# Side-chain replacements in a minibinder against a Serratia DUF1795 protein

The target was a DUF1795 domain-containing protein from Serratia.

Target sequence: MNNITYRMNEGKISIPENWRDDSMQVFVVPDDSGVNLVINRTPVPVGLDCEAYYAETLEQFQNSLPGFKELARNQIPLDGAQAQTLEYRWKSPEGEMHQYVVMQVRQALLLTFTVTSPNALAESQRDYFQQIIQSFSAE

Starting binder sequence: MRRGFRRVYYSFALLRAIIDLALEILAGGADNPENRARIERKKRQILARGNISEEQFDVLLDMFKEGYLKKNR

The predicted pose of the binder on its target:
Amino acid sequence: MNNITYRMNEGKISIPENWRDDSMQVFVVPDDSGVNLVINRTPVPVGLDCEAYYAETLEQFQNSLPGFKELARNQIPLDGAQAQTLEYRWKSPEGEMHQYVVMQVRQALLLTFTVTSPNALAESQRDYFQQIIQSFSAE
Amino acid sequence: MRRGFRRVYYSFALLRAIIDLALEILAGGADNPENRARIERKKRQILARGNISEEQFDVLLDMFKEGYLKKNR
């Protein structure tokens, strides 16, 4: 059984290659705006129909998230392929949230980037975060 | 007085996972011991990954169940 080198800001650690990486990254904007970027990895079946998954998600959000309001849906390039985007608001226990999500299925993994703001995002702010997300490049 | 210590990061993955569980429960997922055990395992998995307290999770779960019921009776 082989190990891989897993790299972090603080250094590196040797992890068995057959272990599942369930890491989550959280980045907080340092300007007291309350905005954050979360990166998640979700296992999905190989060969998942991305359009069907996306449509199902939209239906579920519309039906389950209190005060859900879709603002936009689109496709953007991400690491040489297309990614789906979704922008919406909903009423969380802590107040209304504005979210911009970029998602891409990569084999058996759904990679998601979630920008969350307690205030409405201007298009220029959304575009700024989109540019940050689009800097993603796989090895 | 109680205040939330932990900030909830409402990521797409967290929301989708809790909604999936809410819909499973509403589809009769608590109707026998096997289903209840499966639902509890999924809850624990979400809590382990999602930087969310059980109290916060329960609030979101109930909120999403009620939202669905209001729209899909």

All structures and binding effects reported here were computed, and none were measured.

## 1. L15F

Predicted engagement of the target by the L15F variant waned relative to the template, the best design so far and here the starting sequence. In the binder's first helix, L15 lay against target F61 and W90. Phenylalanine kept these and reached target L65, but binder Y10 lost contact with target P93 and E94. The ring may have been too bulky to fit without disturbing its neighbors.

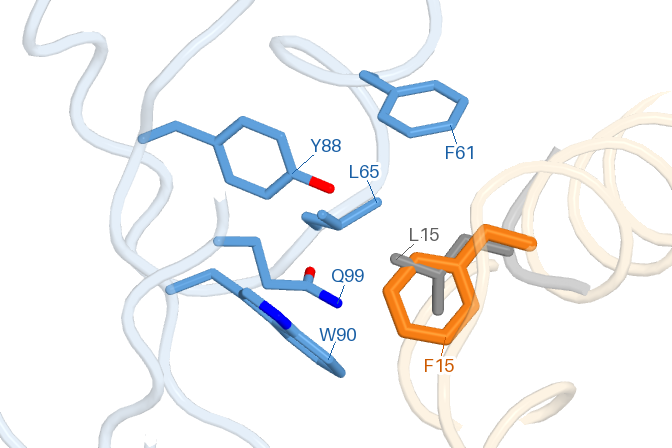
L15F (old side chain gray, new orange) beside target F61, L65, Y88, W90 and Q99 (blue). These views use one predicted model apiece and draw its polar contacts as dashes; the text counts only contacts that most of the models share.

## 2. L15Q

With L15Q introduced, the computed verdict for binding was essentially no change, and the template stood. Glutamine still met target F61 and W90 and added hydrogen bonds to target Y88 and Q99, while binder Y10 lost its backbone bond to Q99. The site apparently accepted a slender polar side chain given partners for its amide.

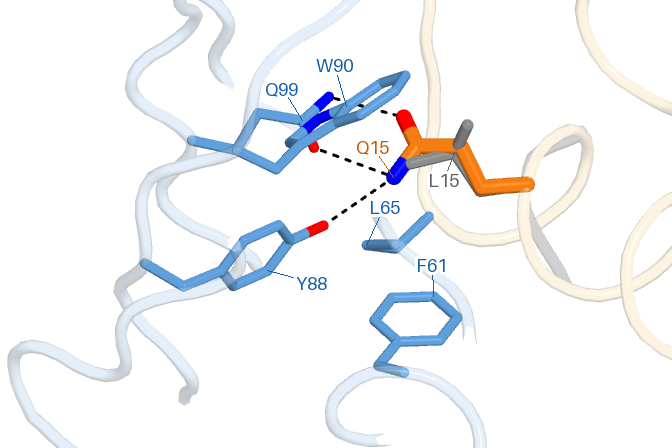
L15Q with target F61, L65, Y88, W90 and Q99.

## 3. G67T

The predicted outcome of G67T was an improvement, and this design became the template. G67, in the binder's third helix, had only grazed target N63 and S64. Threonine rested against target S64 and P66, and binder L15 gained contact with target L65. A small side chain probably filled space that glycine had left empty.

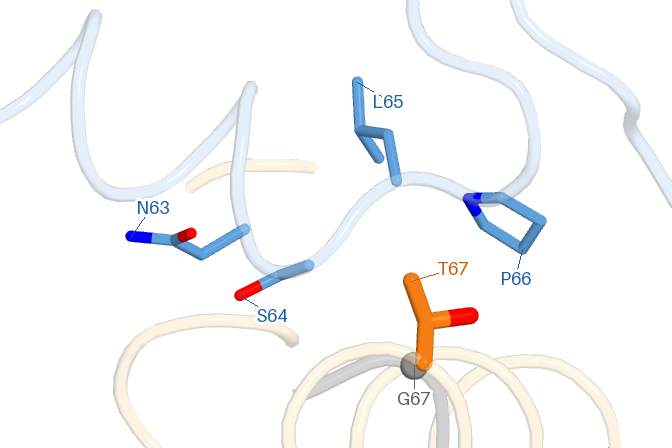
G67T with target N63, S64, L65 and P66.

## 4. V8A, A13I, R16Q and F64L

Together, V8A, A13I, R16Q and F64L likely left complex formation unaffected, and none was retained. Binder A8 formed a backbone hydrogen bond to target E94, and I13 extended beyond target N40 to R41, T42 and T112. Binder Q16 still bonded to target Y53 and T57 but lacked arginine's links to E56 and Q60. Binder L64 kept target L65 while losing S64, P66 and W90. Gains and losses may have cancelled.

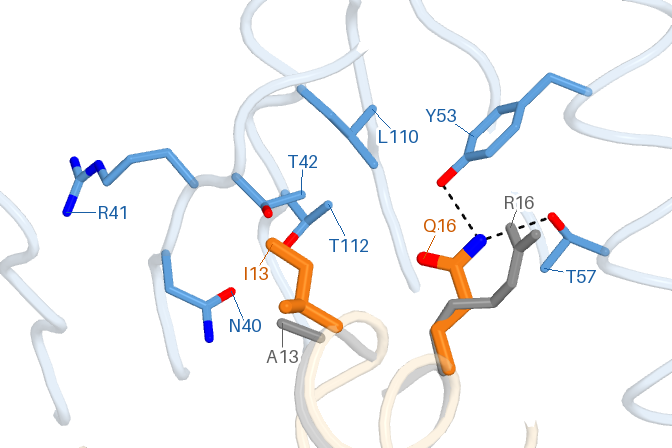
R16Q and A13I with target N40, R41, T42, Y53, T57, L110 and T112.

## 5. A48R

Given A48R, the model expected essentially unaltered binding, so the template was kept. Neither side chain at this position in the binder's second helix made lasting contact with the target.

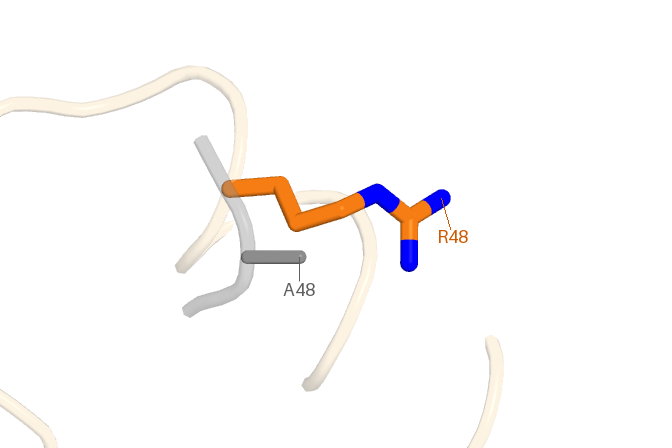
A48R, with no target residue near enough to draw.

## 6. L15Q

Predicted binding stayed about level when L15Q was placed in the T67 template, and leucine was kept. Glutamine again bonded to target Y88 and Q99 and touched W90, but gave up F61 and L65. Polar contacts appeared to substitute for hydrophobic ones without net benefit.

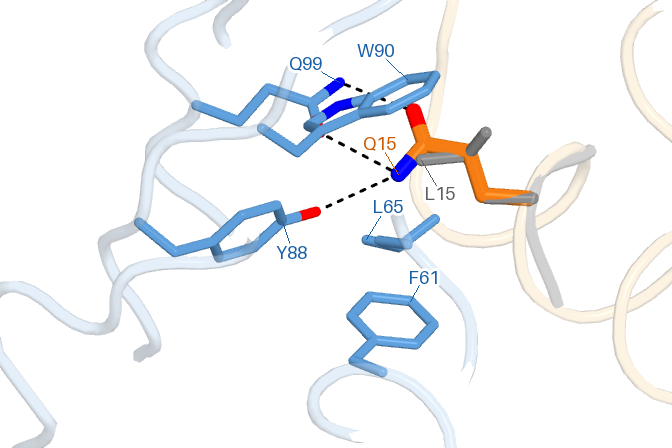
L15Q with target F61, L65, Y88, W90 and Q99.

## 7. R49K

Modelled engagement by the R49K variant persisted largely unchanged, and the template stood. In the binder's second helix, R49 formed a salt bridge with target D22 but lay near the like-charged target R20. Lysine preserved the bridge without that close approach, to no evident advantage.

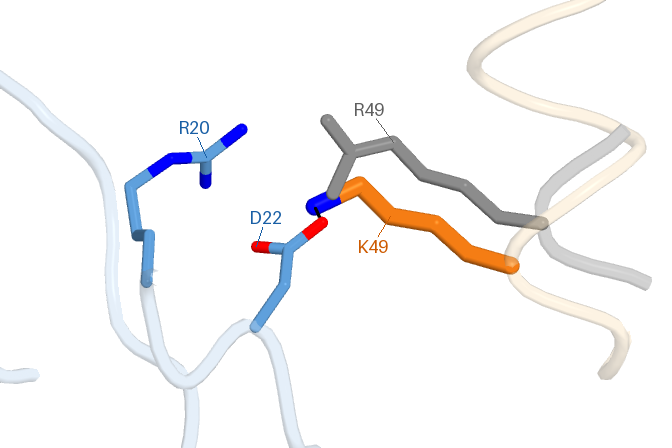
R49K with target R20 and D22.

## 8. A13M, L15F, D20A and M63F

With A13M, L15F, D20A and M63F introduced, the computed verdict was severe impairment, and the design was discarded. Binder M13 exchanged target N40 for T42, L110 and T112, while F15 added target Q99 and F63 added target S92. Binder A20 lost aspartate's marginal contact with target Q60, and binder Y10 again lost target P93 and E94. Three enlarged side chains may have crowded the interface. L15F had been unfavorable alone, but the larger loss could not be assigned to one replacement.

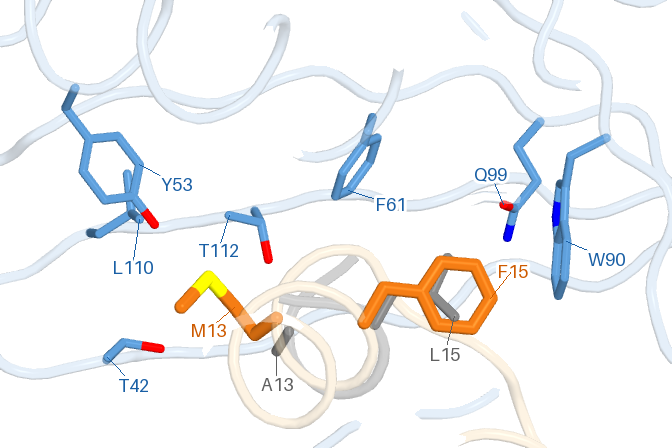
L15F and A13M with target T42, Y53, F61, W90, Q99, L110 and T112.

## 9. K71L

The predicted outcome of K71L was no appreciable change, and lysine was kept. Near the end of the binder's third helix, leucine maintained contact with target N63 but could not reproduce lysine's hydrogen bond to the backbone of target Q62. That bond seemed dispensable.

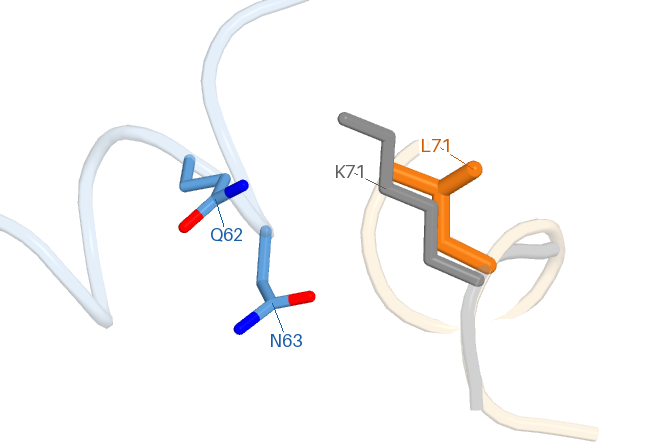
K71L with target Q62 and N63.

## 10. M63L

M63L likely left complex formation unaffected and was not adopted. Like methionine, leucine in the binder's third helix lay against target P66 and P93, suggesting that either aliphatic side chain suited these nonpolar rings.

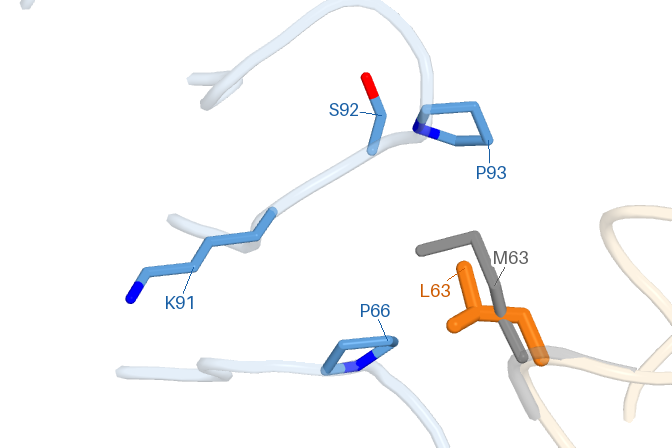
M63L with target P66, K91, S92 and P93.

## 11. M1S, R16K, A48R and V59T

Given M1S, R16K, A48R and V59T, the model expected improved binding, and all four entered the template. Binder K16 lost arginine's salt bridge to target E56 and hydrogen bonds to Y53 and T57. It still lay along the latter two, kept the bond to target Q60 and reached F61. Binder T59 touched target P93 as valine had, while S1 and R48 made no persistent contact.

Elsewhere, binder R7 gained a hydrogen bond to the backbone of target G34, and the backbone of binder Y10 bonded to target T116. The interface may have settled more favorably, but no single replacement could be credited. A48R alone had been neutral.

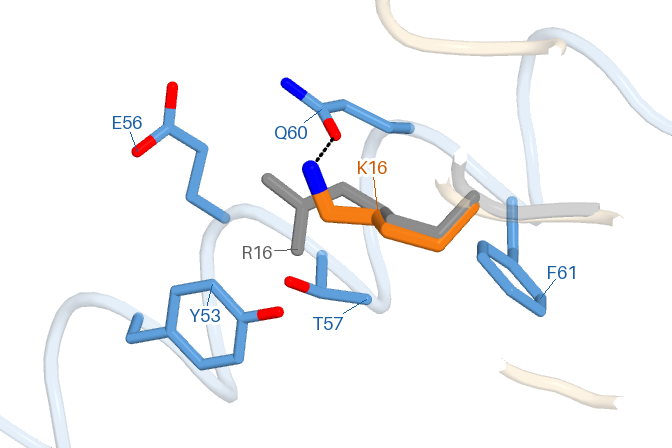
R16K with target Y53, E56, T57, Q60 and F61.

## 12. F5D

Predicted binding stayed about level with F5D, which was not retained. Neither residue in the binder's N-terminal loop engaged the target consistently. Binder Y10 lost a hydrogen bond to target E94 at no apparent cost.

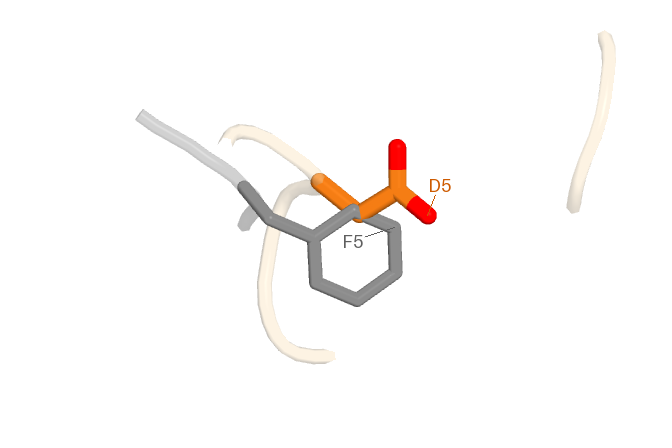
F5D, with no target residue near enough to draw.

## 13. R6G

Modelled engagement by the R6G variant remained much the same, and the template stood. Neither arginine nor glycine at this binder loop position had a stable target partner, so the charge probably contributed little.

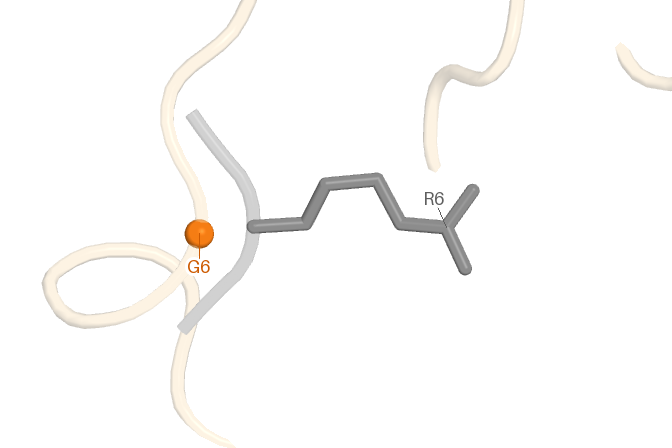
R6G, with no target residue near enough to draw.

## 14. F12W, K16T, M63F and T67N

With F12W, K16T, M63F and T67N introduced, the computed verdict was impairment, and the template was kept. Binder F12 had sat among target T57, F61, V101, M103 and T112. Tryptophan kept these, reached target L86 and hydrogen-bonded to Y53. The shorter binder T16 retained only target F61. Binder F63 added target S92, and N67 added bonds to the backbone of target N63 and S64, while binder Y10 lost target E94. Crowding by the larger rings or lost coverage at position 16 could have been responsible, but neither was tested alone.

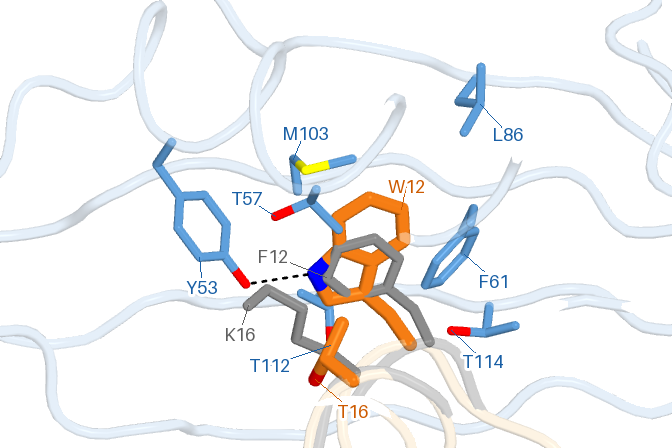
F12W and K16T with target Y53, T57, F61, L86, M103, T112 and T114.

## 15. R49K

In the updated template, the predicted outcome of R49K was again little change, and arginine was kept. This time lysine only brushed target D22 and M24, and binder R7 lost its bond to target G34. The D22 salt bridge therefore seemed to matter little.

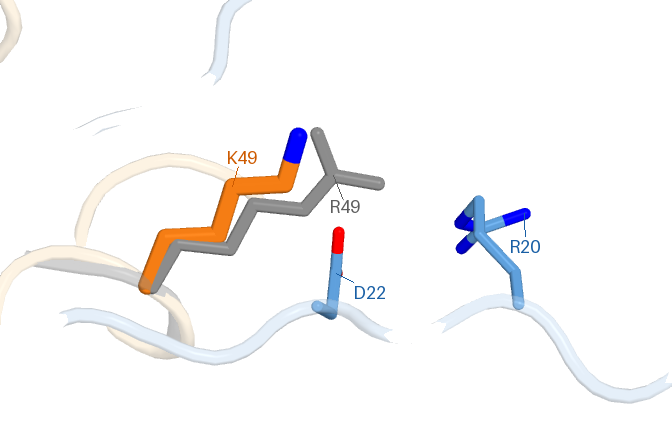
R49K with target R20 and D22.

## 16. R2K, F5D, R6G and R49K

Combined, R2K, F5D, R6G and R49K likely left complex formation unaffected and were not adopted. Binder K2 and D5 had no lasting target contact, G6 skimmed target E94, and K49 bridged to target D22. This agreed with the neutral results for the last three individually.

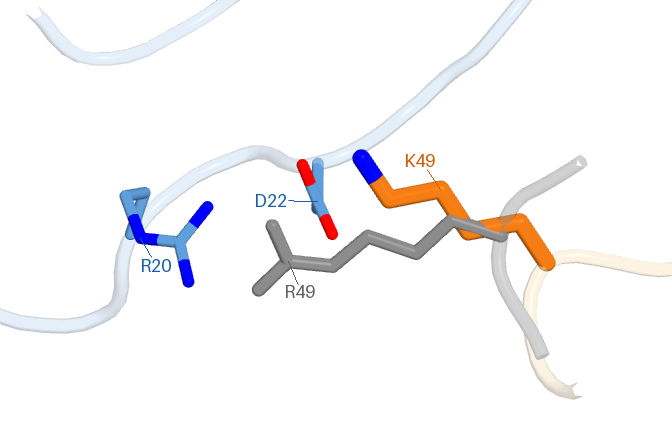
R49K with target R20 and D22.

## Final design and target preferences

The best design was design 11, which carried M1S, R16K, A48R, V59T and G67T. Its interface was modelled with confidence, and it was predicted to bind better than the starting sequence.

Final binder sequence: SRRGFRRVYYSFALLKAIIDLALEILAGGADNPENRARIERKKRQILRRGNISEEQFDTLLDMFKETYLKKNR

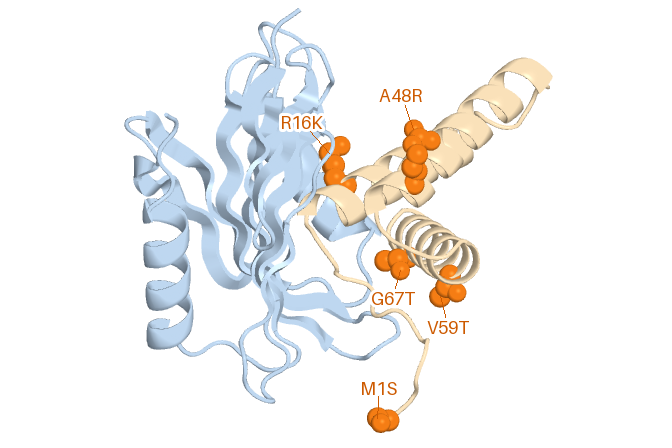
The final complex, with the target pale blue, the binder pale orange and side chains differing from the start as orange spheres.

The predictions favored a largely hydrophobic center, with binder F12, L15, I19 and F64 covering the target surface around F61, L65, W90 and V101. Binder Y9 and Y10, never replaced, laid aromatic rings against the target's strands, and backbone hydrogen bonds tied Y10 and F12 to target Q99, T116 and T114.

Binder position 15 suited leucine or glutamine. Position 16 accommodated lysine, arginine or glutamine along target Y53 and T57 and did not require the E56 salt bridge. Methionine or leucine at binder position 63 served target P66 and P93. Threonine at position 67, against target S64 and P66, gave the only predicted gain traced to a single replacement. Binder positions 2, 5, 6, 48, 49 and 71 tolerated the replacements tried.

The predictions disfavored phenylalanine at binder position 15 and, less certainly, larger rings at 12 and 63 or a short side chain at 16, which appeared only in combinations. Every design predicted to bind less well had introduced a larger aromatic residue and lost the contact between binder Y10 and target E94, so added bulk was best avoided where the interface was already filled.